The target is a TfoX N-terminal domain-containing protein from Actinomycetes.

Target sequence: MKMPKHTDEDKARFRDLVPEGPGVEVKPMFGSLGAFVNGNMFAGLFSPNIGVKLDPESLEELRGIEGSGPFGPAERPMGGYLSLPATFTDEQATAWVERAREYVATLPPKVKKPKPATKA

Starting binder: SEEDMSEEELRRLIERLIRELIERGEEMGADKEFAEMYRRYFERMAKYYPPREFIRMLREDLREMR

Backbone model:
């Protein structure tokens, strides 16, 4: 049985769900997408699932909503992430993605070291 | 001309392309667990697609990752 490829439709929806704002980037990766604020990932697409990174209280709240689930490898789910329920409206999903962005924006920025600077 | 790579050569190329995808995603800031989830996904896909078709798919994905 062939596994499906991530579709343009799923990627377009993911982009629509991610709020615009300072320091926010949606990056193509793995044939899919990741969303970053100040270099830290706050949401990821693994079709059809969207995972969001949240503070502990928000994680508890989302975990109590039917249809949420772990995000990441089954035996080692990504710490601090949950998958959004498939039954969320776009408005509900957007609200949780924005909550993730707000939380992750409080974390220290993550930048790659610049290449040796700079001479030349 | 005829593509004449052995099955072993095709498997090695696929393994290299998957490694490149994962490394580039991590360089772009992907969480390691997100990248690992995709490594497993690609390893499963390699079993279901004809090798040359899968190589084309991986190269397309890699080109999107600037």
């Amino acid at each position: 049985m062939k596994m499906p490829k991530h579709t343009d439709e799923d990627k377009a929806r993911f982009r629509d769900l991610v709020p615009e704002g300072p320091g926010v980037e949606v990056k193509p990766m793995f044939g899919s997408l990741g969303a970053f604020v100040n270099g830290n990932m706050f949401a990821g697409l693994f079709s059809p699932n969207i995972g969001v990174k949240l503070d502990p209280e928000s994680l508890e709240e989302l975990r109590g909503i039917e249809g949420s689930g772990p995000f990441g490898p089954a035996e080692r789910p990504m710490g601090g992430y949950l998958s959004l329920p498939a039954t969320f409206t776009d408005e509900q999903a957007t609200a949780w993605v924005e909550r993730a962005r707000e939380y992750v924006a409080t974390l220290p920025p993550k930048v790659k070291k610049p290449k040796p600077a700079t001479k030349a | 001309s005829e593509e004449d790579m052995s099955e072993e050569e095709l498997r090695r190329l696929i393994e290299r392309l998957i490694r490149e995808l994962i490394e580039r995603g991590e360089e772009m800031g992907a969480d390691k667990e997100f990248a690992e989830m995709y490594r497993r996904y690609f390893e499963r896909m390699a079993k279901y697609y004809p090798p040359r078709e899968f190589i084309r798919m991986l190269r397309e994905d890699l080109r999107e990752m600037r």

All structures and binding outcomes here are computer predictions, not measurements.

The first variant, R66Q, ranked about level with the starting design. Neither arginine nor glutamine made a lasting contact with the target from this position at the binder's tail, and the starting design was kept.

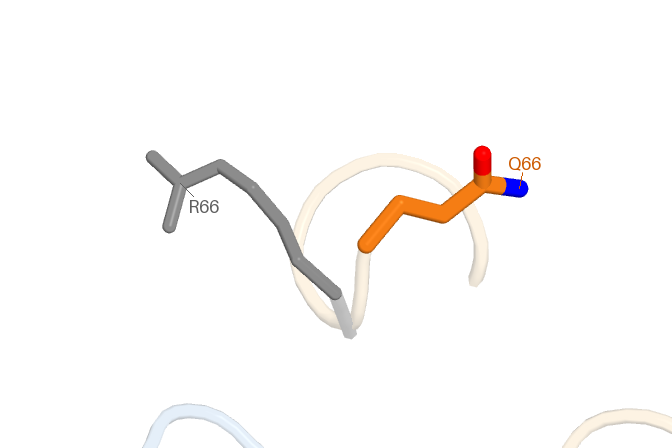
R66Q, with the old side chain in gray and the new one in orange; target residues are blue in close-ups, but none is near enough to appear here. In every panel, a dashed line is a polar contact in that particular model; some don't hold up in repeat predictions, and the text doesn't count them.

F34L/Y41M, both in the binder's second helix, was strongly disfavored by the calculation. Phe34 had filled a largely hydrophobic pocket formed by the target's Met29, Phe30, Met41, Gly44, Leu45, Phe71 and Met78, of which leucine reached only Met41, Phe71 and Met78. The binder's Tyr41 had rested against target Met3, His6 and Phe46, and its replacement kept only Phe46. Either lost ring could have contributed.

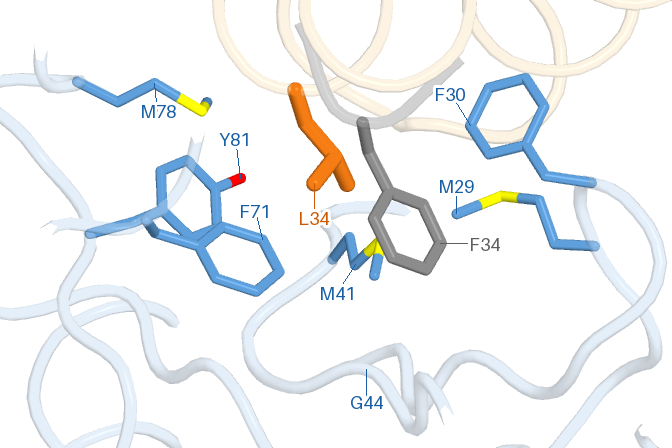
F34L among target Met29, Phe30, Met41, Phe71 and Met78.

With L21V/Y38F, predicted affinity increased, and this became the best design so far. In the first helix, Val21 settled against target Phe30, which leucine had only grazed. In the second, Phe38 preserved the tyrosine's packing against target His6, Phe30, Ser32 and Phe46, while giving up hydrogen bonds to His6, Ser32 and the Leu45 backbone. Those bonds were apparently dispensable, though the gain cannot be assigned to either substitution alone.

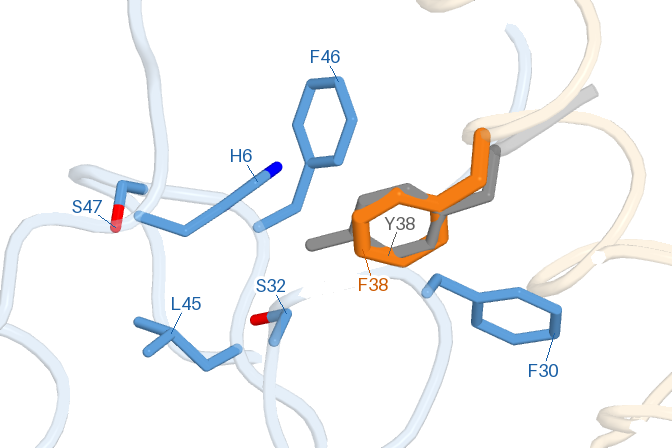
Y38F with target His6, Phe30, Ser32, Leu45 and Phe46.

Y49A left predicted affinity essentially unchanged and was not kept. Tyr49, in the loop after the second helix, had leaned on target Met3, whereas alanine only brushed Met1. The binder's Tyr41 picked up target His6, which may have offset the loss.

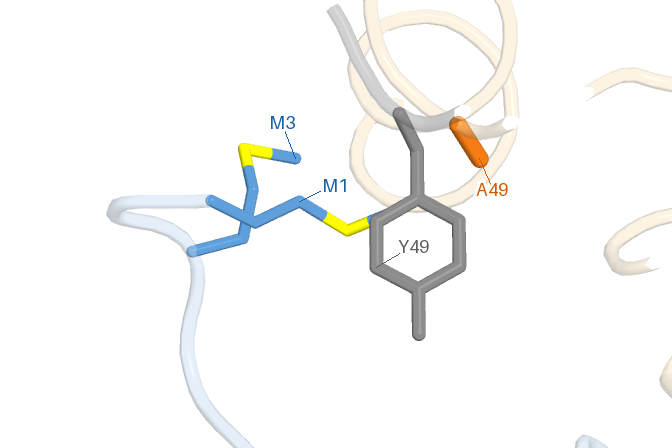
Y49A beside target Met1 and Met3.

F34D ranked far worse than the best design so far. Of the target pocket that had held the ring, aspartate touched only Met78, and the binder shifted its pose. Burying a carboxylate among nonpolar side chains is costly, which probably compounded the loss of packing.

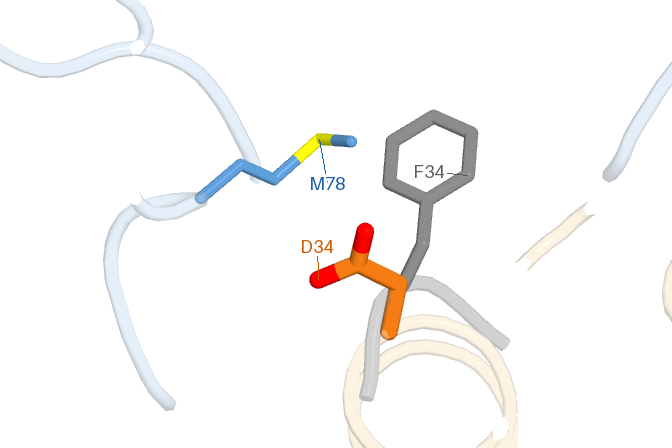
F34D near target Met78, with the old binder laid onto the new pose.

V21L/F34W was inferior by the score. Tryptophan retained most of the pocket contacts and added target Leu33 and Gly34, but it lost Leu45, and the binder's Met37 came away from target Phe71. The larger ring may have crowded its neighbors. However, restoring Leu21 also loosened the contact with target Phe30, so the cause remained ambiguous.

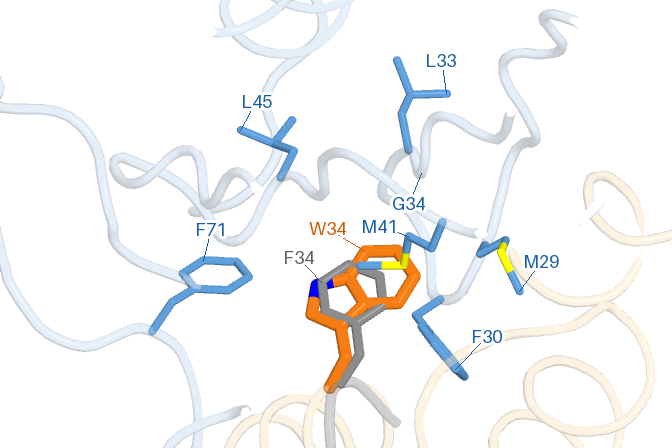
F34W with target Met29, Phe30, Leu33, Gly34, Met41, Leu45 and Phe71.

Y41E was computed to be roughly neutral and was not adopted. In the best design so far, Tyr41 lay against target Lys5 and Phe46 and hydrogen-bonded to the Lys5 backbone. Glutamate instead formed a hydrogen bond to target His6, suggesting that this position could trade aromatic packing for a polar interaction.

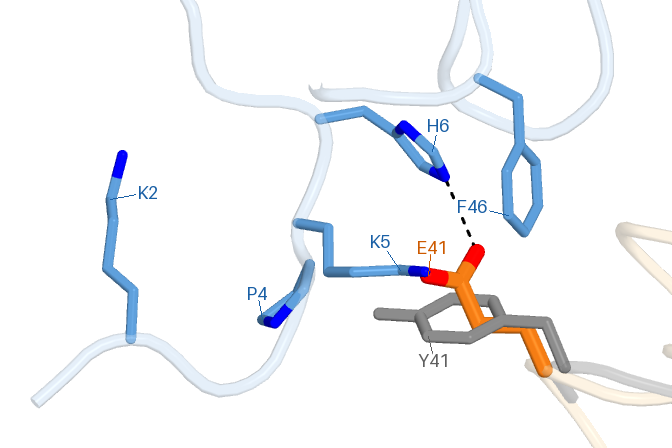
Y41E with target Pro4, Lys5, His6 and Phe46.

F34I/F38Y was disfavored by the calculation. The short, branched Ile34 gave up the pocket contacts and touched only target Tyr81. The restored Tyr38 met target Phe30 and Phe46 but missed His6 and Ser32. Packing thinned at both positions, so either could have been responsible.

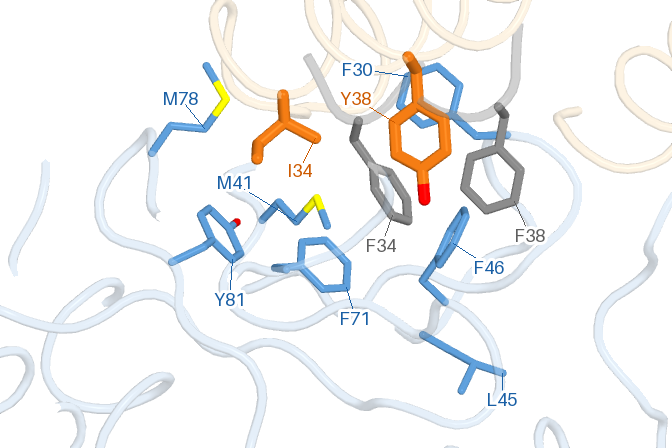
F34I/F38Y with target Phe30, Met41, Phe46, Phe71, Met78 and Tyr81.

For G25E/Y48W, predicted affinity decreased sharply. Gly25, in the first helix, had lightly touched target Met29 and Phe30, and Tyr48, in the second, had rested on target Met1. The variant could not be placed reliably on the target, so there were no new contacts to interpret. One possibility is that a bulky, charged glutamate did not suit the nonpolar spot glycine had occupied.

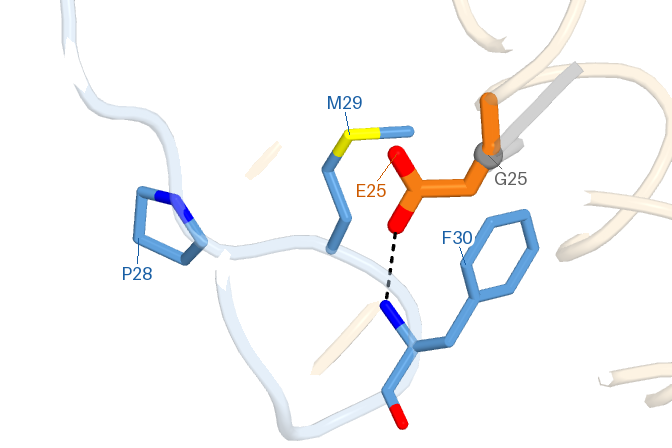
G25E near target Pro28, Met29 and Phe30.

M37S, in the second helix, was computed to be highly unfavorable. Methionine had stretched across target Phe46, Phe71, Gly72 and Pro73, while the small, polar serine reached only Pro73. The binder's Phe34 also lost target Met29 and Leu45, suggesting that Met37 both covered its own patch and helped seat the ring a helical turn away.

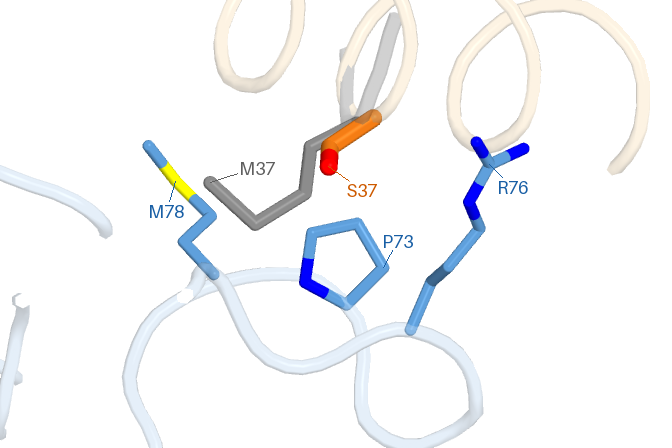
M37S with target Pro73, Arg76 and Met78, the old binder superimposed on the new pose.

G25S ranked much worse. Serine pressed against target Phe30, which glycine had only skimmed, while the binder's Ala30 and Met65 both lost touch with that ring. Even a small side chain here seemed to take up room that the target's Phe30 needed to nestle into the binder.

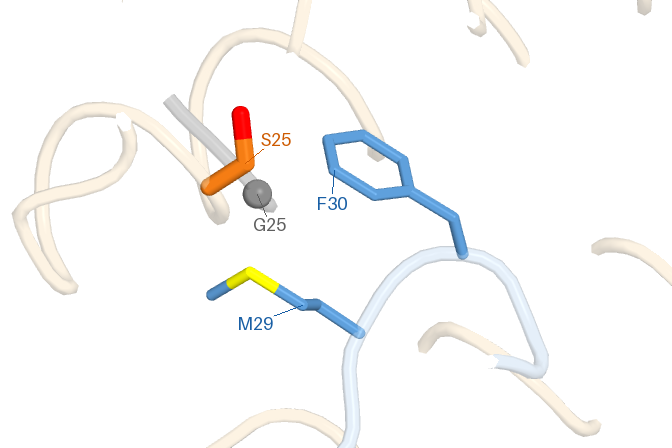
G25S beside target Met29 and Phe30.

F34Y came out about even with the best design so far, which stayed in place. Tyrosine preserved nearly all the pocket packing and added hydrogen bonds to the backbone of target Leu33 and Leu45. The shared ring shape probably explains the tolerance, and the new bonds may merely have repaid the cost of taking the hydroxyl out of water.

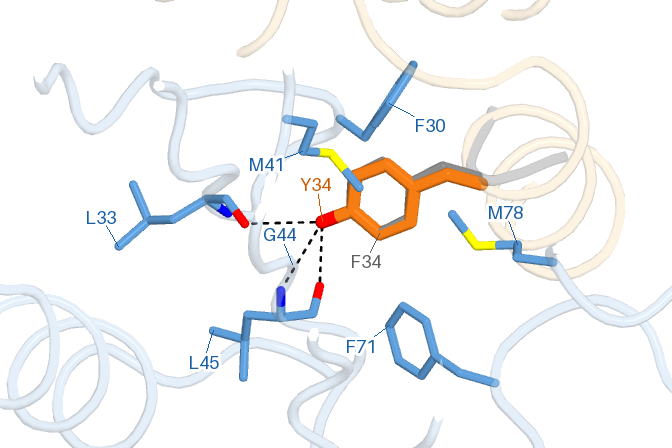
F34Y among target Phe30, Leu33, Met41, Gly44, Leu45, Phe71 and Met78.

F38V was far inferior by the score. Valine still touched target Phe30 and Phe46 but fell short of His6 and Ser32, and the binder's Phe34 lost target Gly44 and Leu45. Position 38 apparently needed the reach of a ring, even though it could do without a hydroxyl.

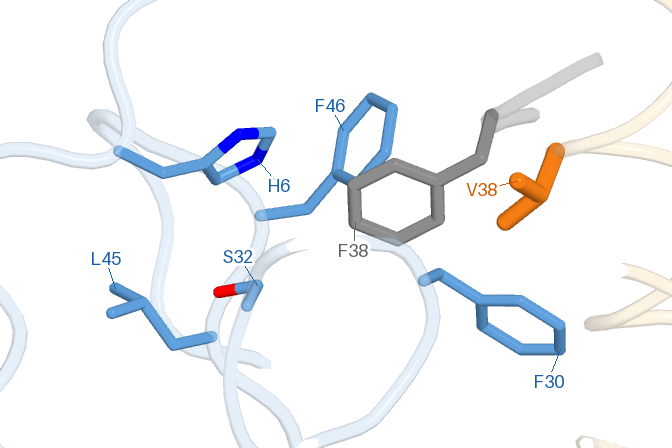
F38V with target His6, Phe30, Ser32, Leu45 and Phe46.

F34Q was heavily disfavored by the calculation. No trustworthy bound arrangement emerged, so contacts could not explain the result. A flexible, polar amide was presumably a poor substitute for a flat hydrophobic ring in this pocket.

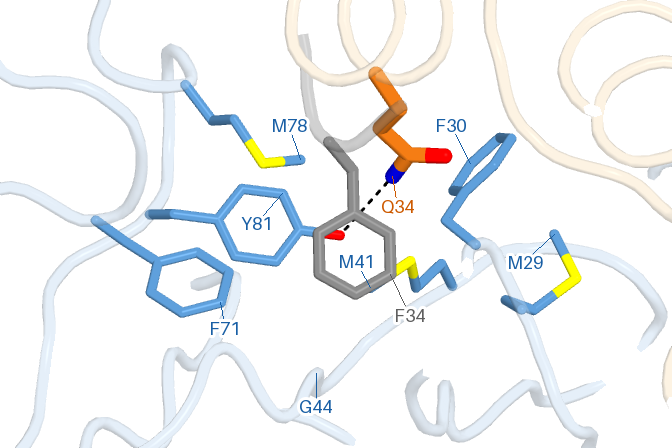
F34Q with target Met29, Phe30, Met41, Phe71 and Met78.

With M37R/F42I, predicted affinity decreased steeply. Arginine left target Phe46, Phe71 and Gly72, lying against Pro73 and Met78 and hydrogen-bonding to the backbone of Arg76 and Pro77. Farther along the second helix, Ile42 lost the phenylalanine's contact with target Phe30, and the whole binder moved. Both substitutions gave up packing against target rings, so either could have driven the decline.

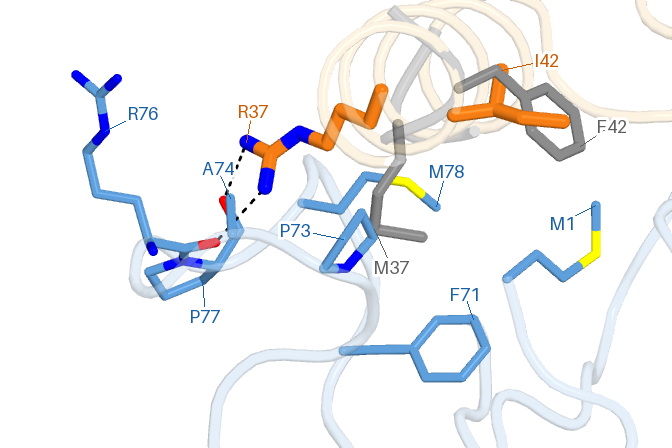
M37R/F42I with target Phe71, Pro73, Arg76, Pro77 and Met78, the old binder overlaid on the new pose.

G29D/E64I made little difference to predicted affinity and was not carried forward. In the loop after the first helix, Gly29 had only grazed target Phe36 and Lys110, whereas aspartate leaned on Phe36 and formed a salt bridge with Lys27. In the third helix, Ile64 firmed up the glutamate's faint contact with target Pro28. The contacts alone do not explain why these additions brought no gain.

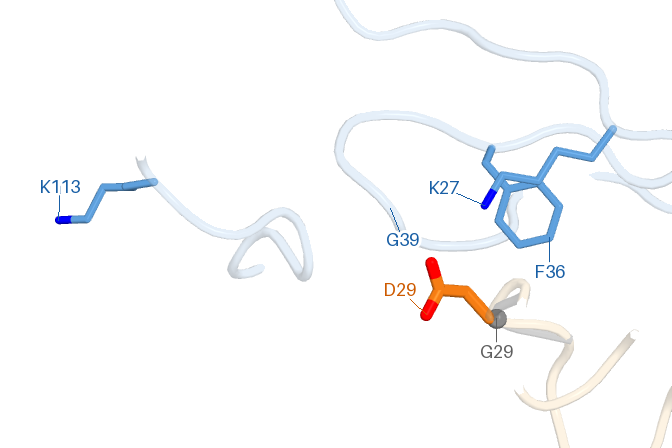
G29D with target Lys27, Phe36, Gly39 and Lys113.

F34S was computed to be very unfavorable. Serine replaced all the ring's packing with a hydrogen bond to target Tyr81, and the binder's neighboring Ala35 slipped off target Phe30. It was probably too small and polar to fill the pocket.

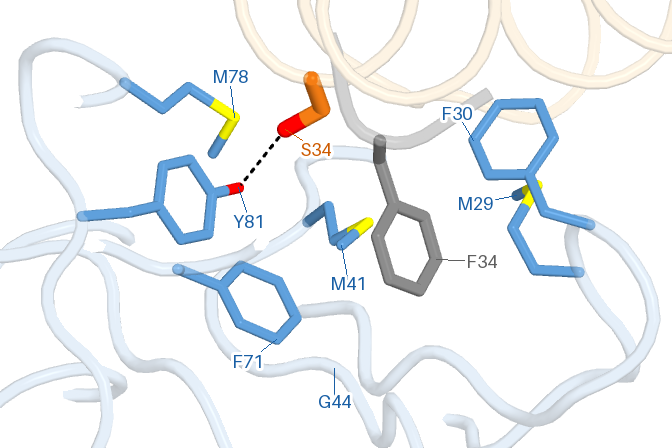
F34S with target Met29, Phe30, Met41, Phe71, Met78 and Tyr81.

E33G was superior by the score and became the best design so far. Glu33, early in the second helix, had rested against target Pro73 and Met78, which glycine only brushed. Meanwhile, the binder's Asp31 gained packing against target Met41 and Tyr81, and its Tyr41 reached target His6. Removing a charged side chain from beside nonpolar residues may have let the helix settle more snugly.

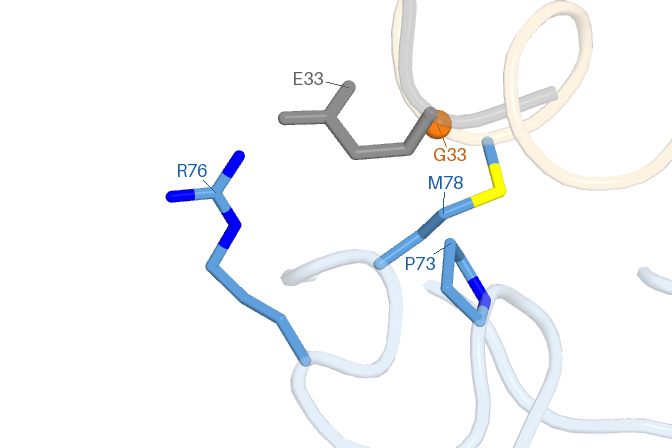
E33G beside target Pro73, Arg76 and Met78.

F34M/P51L ranked far worse. Methionine kept target Phe30, Met41, Gly44 and Met78 but lost Met29, Leu45 and Phe71. Position 51, in the third helix, had no lasting target contact before or after. Poorer filling of the pocket is a plausible cause, though replacing the proline could also have affected the binder's fold.

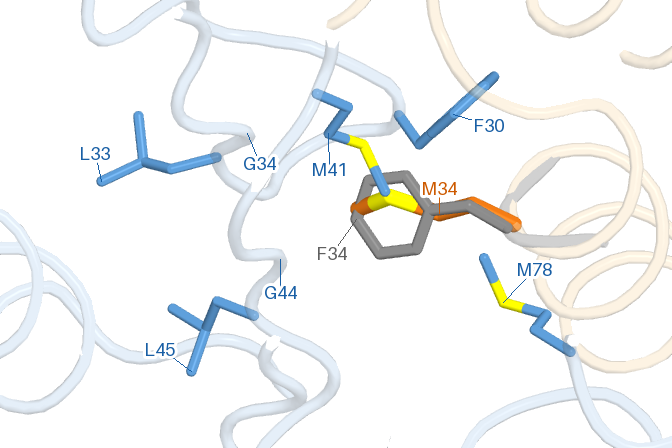
F34M with target Phe30, Met41, Gly44, Leu45 and Met78.

The best design overall carried L21V/E33G/Y38F. It ranked far better than the starting design, and its interface was predicted with confidence.

Final binder: SEEDMSEEELRRLIERLIREVIERGEEMGADKGFAEMFRRYFERMAKYYPPREFIRMLREDLREMR

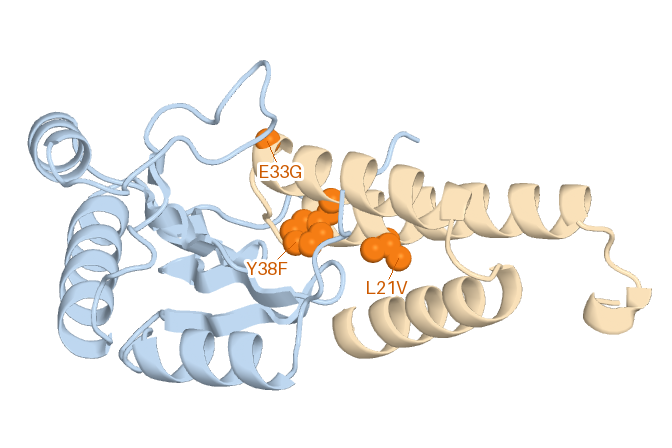
The final complex, with the target in pale blue, the binder in pale orange and the side chains that differ from the start as orange spheres.

Against this target, the predictions favored a hydrophobic helical face built around binder positions 34, 37 and 38. Position 34 did best with phenylalanine or tyrosine in the pocket lined by target Met29, Phe30, Met41, Phe71 and Met78; every variant with an aliphatic, small polar, charged or larger side chain there ranked worse, although several carried a second substitution. Position 37 favored methionine lying across target Phe46, Phe71 and Pro73, and position 38 an aromatic ring reaching target His6, Phe30, Ser32 and Phe46.

The predictions also favored leaving room, with glycine at binder position 25 beside target Phe30, and glycine over glutamate at 33 beside target Pro73 and Met78. Binder positions 41, 49 and 66 tolerated the single substitutions tried. What the calculations most consistently disfavored was giving up the central nonpolar packing, a loss that new hydrogen bonds and salt bridges did not repay.